An antibody Fv against a wheat-group PSMD12/CSN4-like domain

A glutamate on one of the target's helices, cradled by hydrogen bonds from the antibody's CDR-H2 loop, was the most distinctive residue of the site. The target was a PSMD12/CSN4-like N-terminal domain-containing protein from Triticinae, possibly just one domain of it. All structures and outcomes here were computed from models of the interface, and none was measured.

Target sequence: MLSGIGLDSEIKMLDDTNKLSKCVQIARLYLEDDDAVNAEAFINKASFLVTNSNQEVLNLQYKVCYGRILDLKSCTSILCYLSN

Starting Fv: VH: QVQLLESGGKLVKPGGSLRLSCAASGFTFSNHNMIWIRQAPGKGLEWISYIYALTGSPIYADSLMGRFTISRDNAKNSLYLQMNSLRTEDTAVYYCARDPISPKLYDDDDPYYSHWGQGTLVTVSS VL: DIVMTQSPLSLPVTPGEPASISCRSSQSLLDDDGFTLVEWYLQKPGQSPQLLIYLVSDRASGVPDRFSGSGSGTDFTLKISRVEAEDAGVYYCMQRTEWPPTFGGGTKVEIK

The two are predicted to dock like this:
Amino acid sequence: MLSGIGLDSEIKMLDDTNKLSKCVQIARLYLEDDDAVNAEAFINKASFLVTNSNQEVLNLQYKVCYGRILDLKSCTSILCYLSN
Amino acid sequence: QVQLLESGGKLVKPGGSLRLSCAASGFTFSNHNMIWIRQAPGKGLEWISYIYALTGSPIYADSLMGRFTISRDNAKNSLYLQMNSLRTEDTAVYYCARDPISPKLYDDDDPYYSHWGQGTLVTVSS
Amino acid sequence: DIVMTQSPLSLPVTPGEPASISCRSSQSLLDDDGFTLVEWYLQKPGQSPQLLIYLVSDRASGVPDRFSGSGSGTDFTLKISRVEAEDAGVYYCMQRTEWPPTFGGGTKVEIK
């Protein structure tokens, strides 16, 4: 029974799928700004949710974000820089 | 077999420096965030530093006052902790640990979400 | 820094009996993004810590179902439904909802 112990806390207790989707969207926004450090920090917060997720499309989107972070890091090499 | 093997712990005098190493094997090191945690004798656990897998961005406990530097070498599967200006309160067993990523998305990762080394003892004493 | 307060500090248990360990945080561990990142670790005598529970209630791989975690907000609990001899050691809660990660002071579980 919700007896005033934290309706705000229960609103923040989104299911794992919604949390993962939110994390992927925010990480994509950081990646659009070329901010790989903040993208990595945020997507790492959700890493356990991917392990527990049965949503194949969402898990793929998470994996794509991780790949984009790696590609941005790799673009510090002269070869990657020139191919952009 | 996932292994994390810390080394370099020894007796040093206050004000000295020491570099700890953590050799990793049995997993894809470059896909794991890495952590240093310490435990003073007879005491609890204290997180001290974290390094992200992809960017290599470090994070430190404020209590270190900028005296320690975490680094990693993915080609050598190794994590490092450079400790400077050592104090007696830095006396502890130092553990390295890995922070899980989503292993099933990369297929070859350990299903455990955390694994710790055996620790290496650093003693700072006059 | 978020303080994690564990109780009891010492917990002698007869084999086969239940055990319950409490962890209370100095502030809510539900962050603005809806995550509560609370973990439980066991350090057996002479060993390094091992992960038991993550995300408040999820068992790490290979951890027996006699271990369960629960809680929300500031109040978190680890339960062992029937303690076995190999469960002896020091149990730590840890939060990583906010930087820096912080551990509780530990609860020593002893088998009588």
């Amino acid at each position: 029974m919700l007896s005033g112990i934290g309706l705000d806390s229960e609103i923040k207790m989104l299911d794992d799928t919604n949390k993962l989707s939110k994390c992927v969207q925010i990480a994509r926004l950081y990646l659009e700004d070329d901010d790989a450090v903040n993208a990595e920090a945020f997507i790492n917060k959700a890493s356990f949710l991917v392990t527990n997720s049965n949503q194949e499309v969402l898990n793929l989107q998470y994996k794509v974000c991780y790949g984009r972070i790696l590609d941005l890091k790799s673009c510090t090499s002269i070869l990657c820089y020139l191919s952009n | 077999q996932v292994q994390l093997l810390e080394s370099g712990g020894k007796l040093v005098k206050p004000g000295g420096s020491l570099r700890l190493s953590c050799a990793a094997s049995g997993f894809t090191f470059s896909n794991h965030n890495m952590i240093w945690i310490r435990q003073a004798p007879g005491k609890g656990l204290e997180w001290i530093s974290y390094i992200y897998a992809l960017t290599g961005s470090p994070i430190y406990a404020d209590s270190l006052m900028g005296r320690f530097t975490i680094s990693r070498d993915n080609a050598k599967n190794s994590l490092y902790l450079q400790m400077n200006s050592l104090r007696t309160e830095d006396t502890a067993v130092y553990y390295c640990a890995r922070d899980p990523i989503s292993p099933k998305l990369y297929d070859d990762d350990d299903p455990y979400y955390s694994h710790w080394g055996q620790g290496t003892l650093v003693t700072v004493s006059s | 820094d978020i303080v994690m307060t564990q109780s009891p500090l010492s917990l002698p248990v007869t084999p086969g009996e239940p055990a319950s360990i409490s962890c209370r945080s100095s502030q809510s561990l539900l962050d603005d993004d809806g995550f509560t990142l609370v973990e439980w670790y066991l350090q057996k005598p002479g060993q390094s810590p091992q992960l038991l529970i993550y995300l408040v209630s999820d068992r790490a791989s290979g951890v027996p179902d006699r271990f369960s975690g629960s809680g929300s907000g500031t109040d978190f609990t680890l339960k062992i439904s029937r303690v076995e001899a190999e469960d002896a050691g020091v149990y730590y809660c840890m939060q990583r909802t906010e930087w820096p990660p912080t551990f509780g002071g530990g609860t020593k579980v002893e088998i009588k």

Residues were numbered sequentially along each chain, not by an antibody scheme. At the start, CDR-H2 held that glutamate, target Glu40, while heavy-chain Leu54 lay against target Tyr66, Ile69 and Leu70. CDR-H3 reached across target Phe48, Val50, Tyr62 and Lys63, and CDR-L1 met target Lys19, Lys22 and Lys45. Each variant was built on, and compared with, the best design so far, called the template.

1. After heavy-chain Y52S and light-chain L37V, the binder was predicted to hold the target more loosely than the template did. Heavy-chain Tyr52 had rested on target Glu40, Ala41 and Asn44, whereas light-chain Leu37 only grazed target Lys45. The variant could not be placed reliably. Losing the broad ring was a plausible cause, though both side chains shrank together.

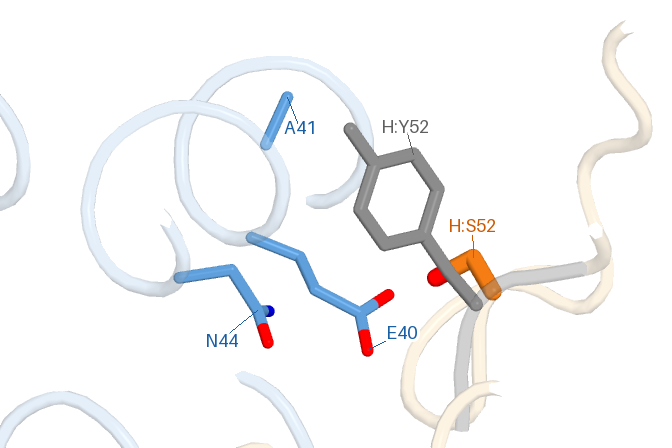
Heavy-chain Y52S overlaid on the earlier pose near target Glu40, Ala41 and Asn44, with old side chains gray, new ones orange and target residues blue. These views use one predicted model apiece and draw its polar contacts as dashes; the text follows the consensus of the predictions, so the two can differ.

2. Looked at heavy-chain A53D, L54F, T55N and Y106D. Predicted call: greatly reduced binding. The first three positions had cradled target Glu40, and heavy-chain Tyr106 had lain against target Lys63 and Tyr66. No trustworthy pose emerged. An aspartate beside Glu40 might repel it, and the other loop mutations might have distorted the cradle, but their effects could not be separated.

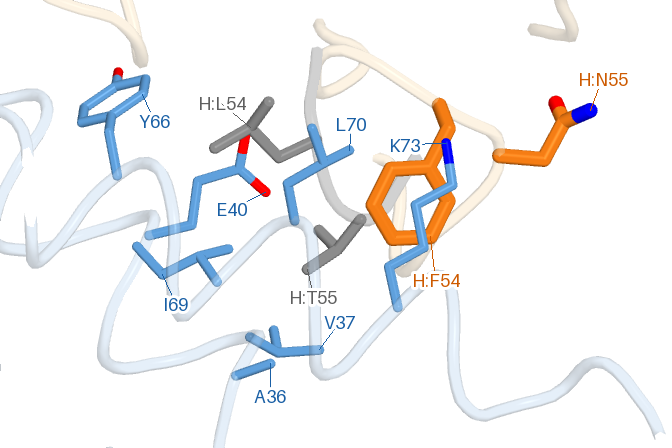
Heavy-chain L54F and T55N overlaid on the earlier pose near target Val37, Glu40, Tyr66 and Leu70.

3. Within the heavy chain, Y52F and Y106F left the predicted affinity about the same. Phe52 covered target Glu40, Ala41 and Asn44 just as tyrosine had. Phe106 stayed on target Tyr66 but left Lys63, while heavy-chain Ile101 and Ser102 picked up contacts with that tyrosine. Neither hydroxyl seemed essential, and the template was unchanged.

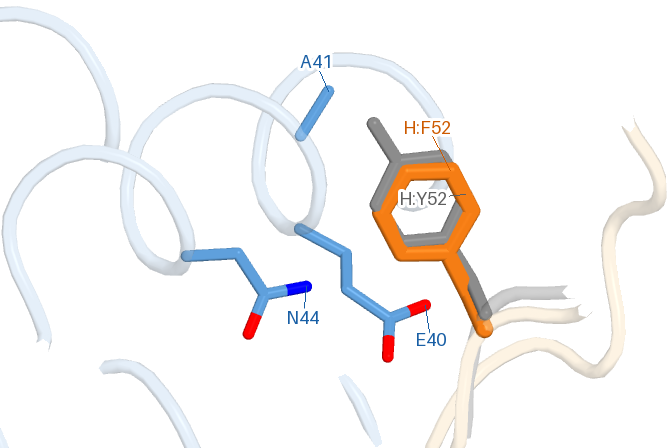
Heavy-chain Y52F beside target Glu40, Ala41 and Asn44.

4. With heavy-chain S102T, the modelled binder held on far more tightly than the template. Serine had only brushed target Ser47, Val50 and Tyr62; threonine made a backbone hydrogen bond to Ser47. Its neighbours shifted too: Ile101 settled on target Phe48, Pro103 replaced Tyr106 against target Tyr66, and the Lys104 backbone bonded to target Tyr62. Threonine's branching restricts backbone motion and may have favoured a better-fitting CDR-H3 shape. This variant became the template.

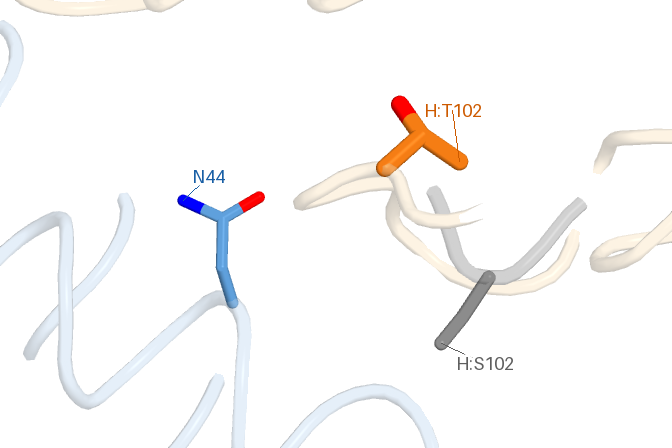
Heavy-chain S102T near target Asn44, with the old binder overlaid on the new pose.

5. For heavy-chain T55V, the predicted call was reduced binding. Valine, nearly threonine's shape, preserved the packing on target Ala36, Val37 and Glu40 and the backbone bond to Glu40, but had no hydroxyl for the side-chain bond. That loss probably left the carboxylate less well satisfied. A new bond from heavy-chain Tyr112 to the backbone of target Ser47 did not compensate.

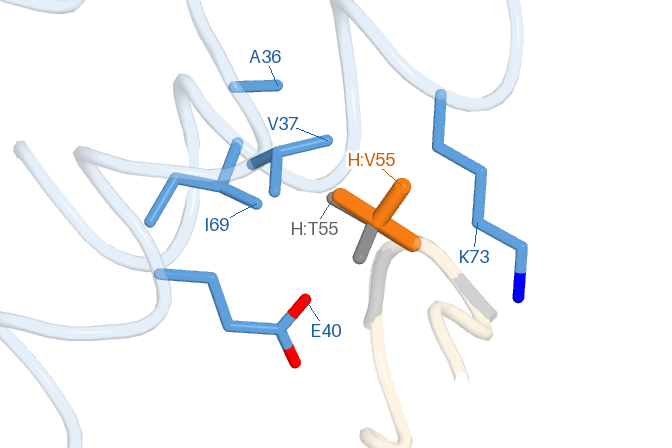
Heavy-chain T55V beside target Ala36, Val37 and Glu40.

6. The heavy-chain A53L mutation did not appreciably alter the computed affinity. Leucine kept the backbone bond to target Glu40 and reached target Tyr66, and heavy-chain Tyr50 gained a hydrogen bond to target Asn44. The position evidently had room for a larger side chain, but the added contacts brought no clear benefit, so alanine stayed.

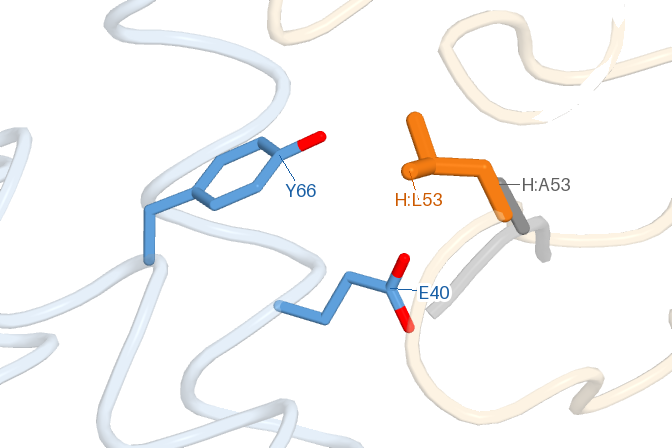
Heavy-chain A53L beside target Glu40 and Tyr66.

7. After heavy-chain S57Y, the binder was expected to hold on about as tightly as the template. Tyrosine sat against target Val37 as serine had, and heavy-chain Tyr52 now touched that valine too. The larger ring found no new partner, suggesting a tolerant position at the rim. Serine was retained.

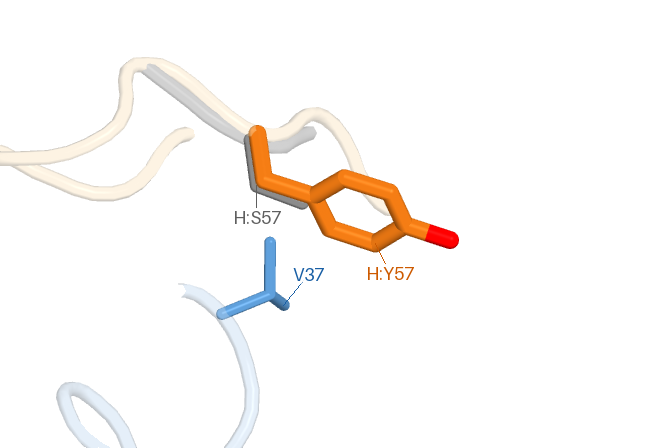
Heavy-chain S57Y beside target Val37.

8. Looked at heavy-chain N33S, Y106D, P111E and Y112K. Predicted call: essentially no effect on binding. Ser33 lost asparagine's hydrogen bond to target Asn44, and Lys112 only skimmed target Phe48, where tyrosine had packed. Asp106 stayed marginal at target Lys63, and Glu111 lost proline's faint contact with target Thr51. Heavy-chain Asn31 gained a bond to target Tyr66. Either the losses were minor or they were offset; the template stood.

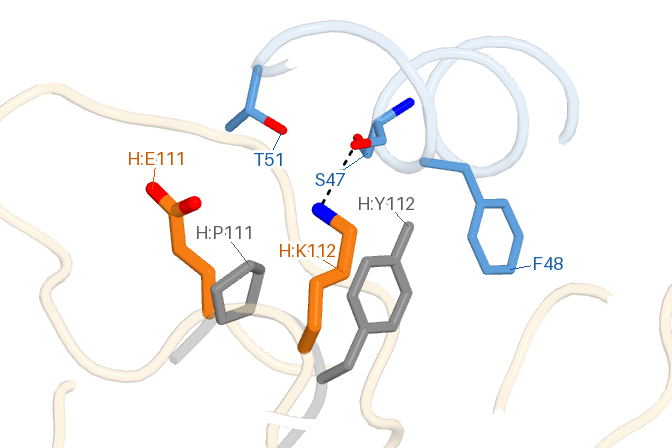
Heavy-chain Y112K and P111E near target Ser47, Phe48 and Thr51.

9. In the heavy chain, N31L decreased the predicted affinity. Both asparagine and leucine merely grazed target Tyr66. Elsewhere, heavy-chain Thr102 lost its backbone bond to target Ser47, and Thr55 gained contact with target Lys73. The local contacts did not explain the decline, which may have reflected a shift in the loops.

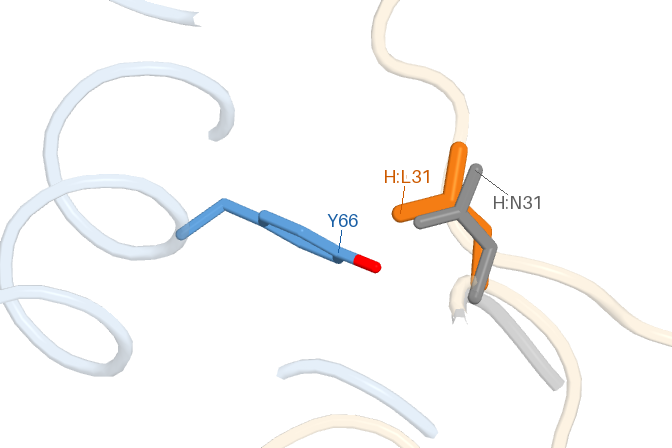
Heavy-chain N31L beside target Tyr66.

10. With heavy-chain N33R, T55S, T102L and Y112F, the predicted hold was far looser than the template's. The original residues had respectively engaged target Asn44, Glu40, Ser47 and Phe48, and the variant's placement was too uncertain to show new contacts. Removing both branched threonines may have unsettled CDR-H2 and CDR-H3, although the long arginine could also have crowded the interface.

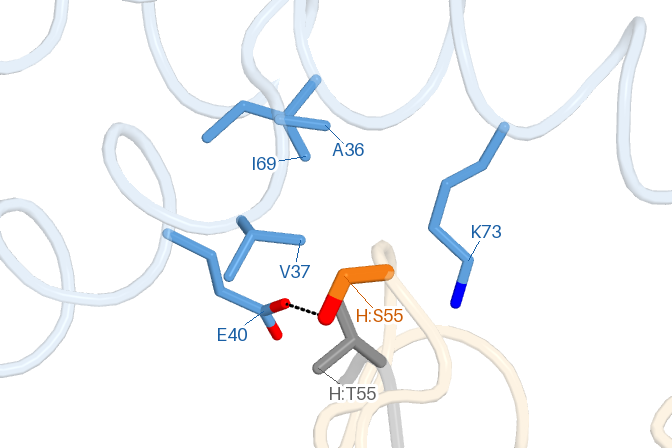
Heavy-chain T55S beside target Ala36, Val37 and Glu40.

11. For heavy-chain G56E, L105V and P111K with light-chain P101L, the predicted call was enhanced binding. Glycine had scarcely met target Glu40, whereas heavy-chain Glu56 formed a salt bridge with target Lys73. Heavy-chain position 105 moved from target Lys63 and Tyr66 to Ser47, Val50 and Thr51, and Lys111 settled on Thr51. Light-chain position 101 made no lasting contact either way. In CDR-H3, Pro103 took over the backbone bond to target Tyr62 from Lys104, and Thr102 lost its bond to target Ser47. The charge pair and the repacked loop were both plausible contributors. All four mutations entered the template.

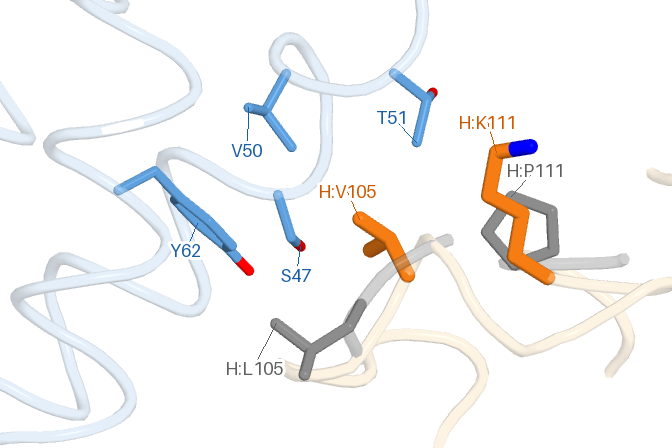
Heavy-chain L105V and P111K near target Ser47, Val50, Thr51 and Tyr62, with the old binder overlaid on the new pose.

12. Together, heavy-chain Y52N and light-chain F35G sharply decreased the computed affinity. Heavy-chain Tyr52 had covered target Glu40 and Ala41, while light-chain Phe35 had nestled among target Lys19, Cys23, Lys45, Phe48 and Leu49. No dependable pose remained. Lysine side chains offer hydrocarbon surface as well as charge, and glycine could not cover such a patch, though either missing ring might have mattered.

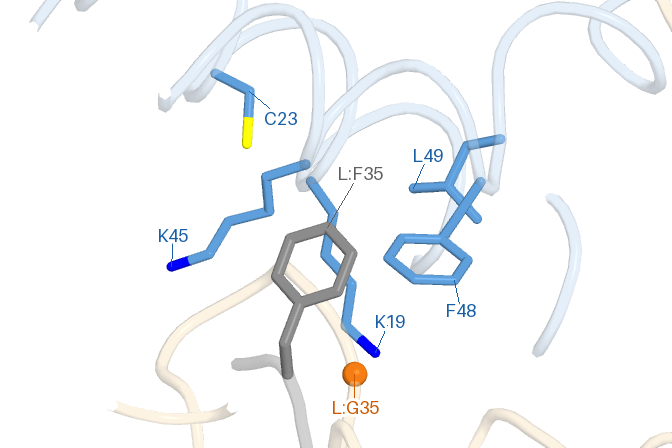
Light-chain F35G overlaid on the earlier pose near target Lys19, Cys23, Lys45, Phe48 and Leu49.

13. After heavy-chain L54N and I101V with light-chain G34R and F35H, the binder was predicted to hold on far more loosely. Heavy-chain Leu54 and light-chain Phe35 had occupied the hydrophobic patches around target Leu70 and Leu49, heavy-chain Ile101 had touched target Asn44 and Phe48, and the light-chain Gly34 backbone had bonded to target Lys19. The model could not settle on a pose. More polar residues probably suited those patches poorly, and arginine may have repelled the lysine.

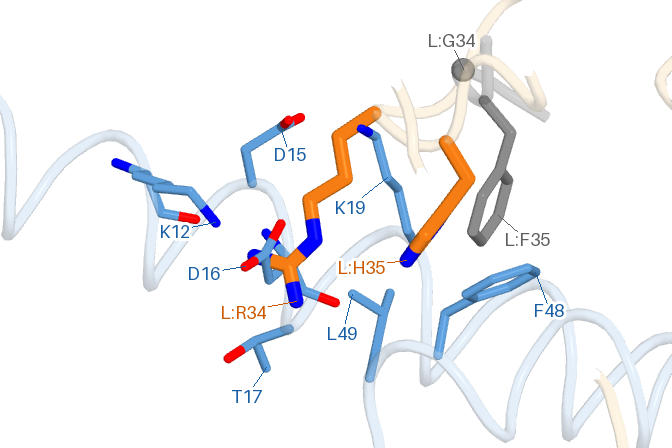
Light-chain F35H and G34R overlaid on the earlier pose near target Lys19, Phe48 and Leu49.

14. Looked at heavy-chain Y106D and light-chain D33Y. Predicted call: enhanced binding. Heavy-chain position 106 traded packing on target Val50, Tyr62 and Lys63 for a salt bridge with Lys63. Light-chain position 33 did the reverse, giving up salt bridges with target Lys22 and Lys45 to lie against those lysines, Ile26 and Phe42. Y106D had shown no evident benefit in variants 2 and 8, so the gain may have depended on the repacked CDR-H3 or come from the new ring. Both mutations were carried forward.

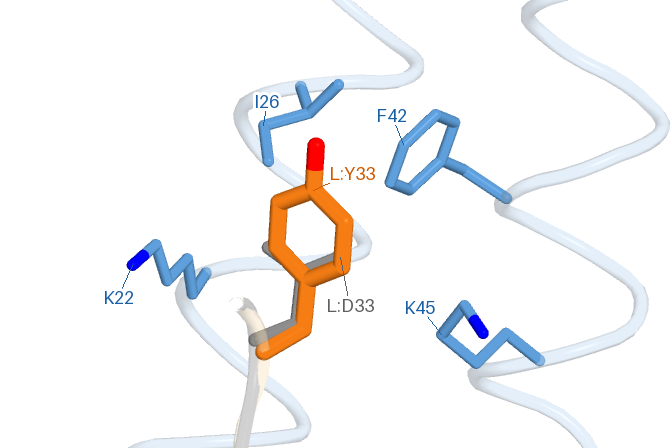
Light-chain D33Y beside target Lys22, Ile26, Phe42 and Lys45.

15. Within the binder, heavy-chain N33Y and Y112L with light-chain Y33F and L55F greatly lowered the predicted affinity. Heavy-chain Leu112 lost tyrosine's contacts with target Phe48 and the Ser47 backbone. Heavy-chain Tyr33 hydrogen-bonded to target Glu40 instead of Asn44. In the light chain, Phe33 left target Lys22, and Phe55 spread from target Phe48 onto Leu49 while Phe35 lost Phe48. Disruption around Phe48 was a possible cause, but Y112K had been tolerated in variant 8, so losing that tyrosine was not a sufficient explanation.

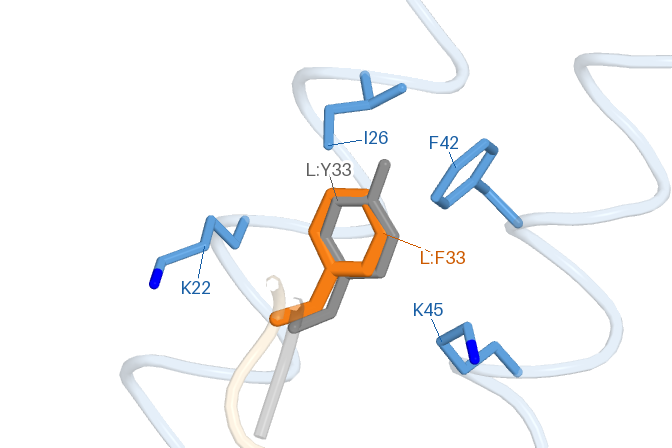
Light-chain Y33F beside target Lys22, Ile26, Phe42 and Lys45.

16. With heavy-chain L54M and P103G and light-chain Y33I and F35Y, the modelled hold was much looser than the template's. Heavy-chain Met54 preserved leucine's contacts, but Gly103 lost proline's packing on target Tyr66 and its backbone bond to Tyr62. Light-chain Ile33 left target Ile26 and Lys45 while reaching Lys19; Tyr35 bonded to the Lys45 backbone but left Cys23 and Phe48. A more flexible CDR-H3 and poorer CDR-L1 packing could both have contributed.

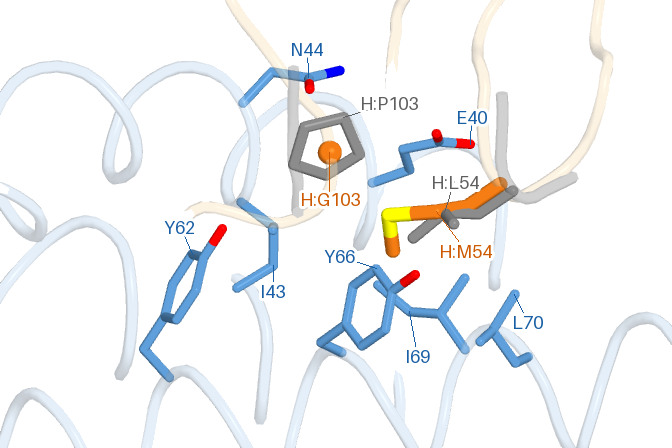
Heavy-chain L54M and P103G near target Glu40, Tyr62, Tyr66 and Leu70.

17. For heavy-chain Y50E, S57F, I101S and T102Y, the predicted call was reduced binding. Glu50 lost a faint contact with target Asn44, and Phe57 remained on target Val37. Ser101 kept target Phe48 but left Asn44, while Tyr102 regained the backbone bond to target Ser47. Heavy-chain Val105 slipped off Ser47, and light-chain Phe35 off Phe48. The restored bond was not enough, perhaps because the loop's shape mattered more.

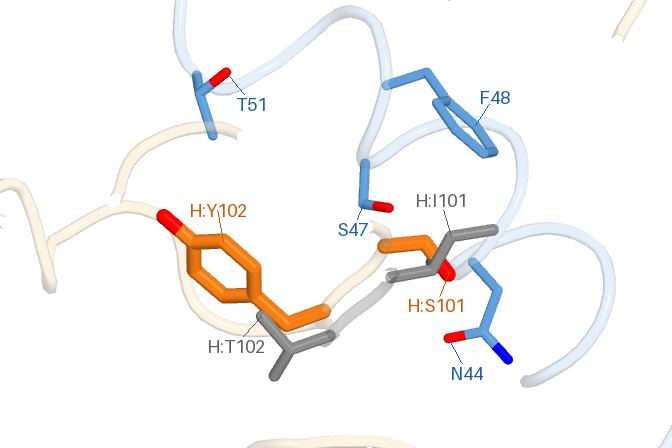
Heavy-chain I101S and T102Y near target Asn44, Ser47, Phe48 and Thr51.

18. Heavy-chain Y52R with light-chain L37F left the computed affinity about unchanged. Heavy-chain Arg52 still lay against target Glu40, without a salt bridge, but left Ala41. Light-chain position 37 switched from target Phe48 to Lys45, and heavy-chain Thr102 replaced Tyr112 in bonding to target Ser47. Arginine's long side chain may have partly stood in for the ring. The template was kept.

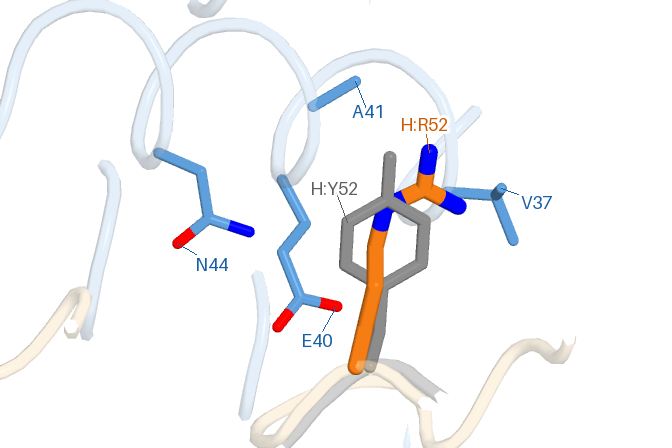
Heavy-chain Y52R beside target Val37, Glu40, Ala41 and Asn44.

The best design overall was variant 14, carrying heavy-chain G56E, S102T, L105V, Y106D and P111K and light-chain D33Y and P101L. It was predicted to bind far better than the starting Fv, with a confidently modelled interface.

Final Fv: VH: QVQLLESGGKLVKPGGSLRLSCAASGFTFSNHNMIWIRQAPGKGLEWISYIYALTESPIYADSLMGRFTISRDNAKNSLYLQMNSLRTEDTAVYYCARDPITPKVDDDDDKYYSHWGQGTLVTVSS VL: DIVMTQSPLSLPVTPGEPASISCRSSQSLLDDYGFTLVEWYLQKPGQSPQLLIYLVSDRASGVPDRFSGSGSGTDFTLKISRVEAEDAGVYYCMQRTEWPLTFGGGTKVEIK

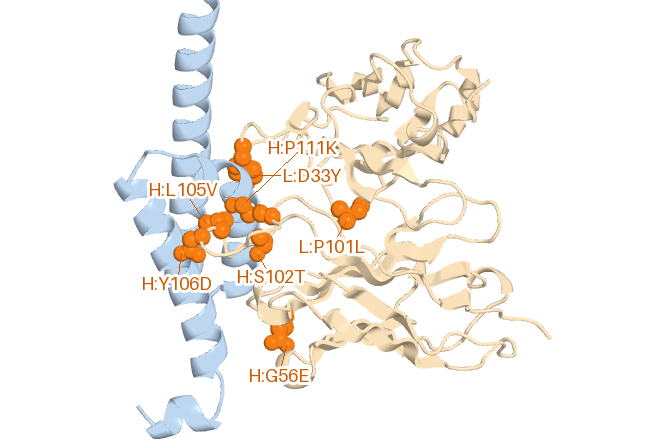
The whole final complex, with the target pale blue, the binder pale orange and side chains that differ from the start as orange spheres.

The predictions favoured a binder that cradled target Glu40 with the backbone of heavy-chain residues 53 to 55 and the hydroxyl of Thr55. Alongside, they favoured a large side chain at heavy-chain 52 and leucine at 54 against target Tyr66, Ile69 and Leu70. In CDR-H3, threonine at 102 gave the only isolated gain, apparently by shaping the loop, with Pro103 against target Tyr66 and Val105 against Val50. Target Phe48 was ringed by heavy-chain Ile101 and Tyr112 and light-chain Phe35, Leu37, Tyr54 and Leu55.

The target's lysines appeared to suit different partners. Acids at heavy-chain 56 and 106 and light-chain 31 paired with Lys73, Lys63 and Lys45, while rings at light-chain 33 and 35 covered the hydrophobic surface among Lys19, Lys22, Ile26, Phe42 and Leu49. These preferences rested on combined mutations or retained contacts, so they were less certain.

The predictions argued against removing the hydroxyl at heavy-chain 55 or placing leucine at heavy-chain 31, and extra bulk at heavy-chain 53 or 57 gained nothing. More tentatively, they disfavoured small polar residues at heavy-chain 52 and 54, bulky ones at heavy-chain 33 and 102, glycine at heavy-chain 103, and any replacement tried for light-chain Phe35.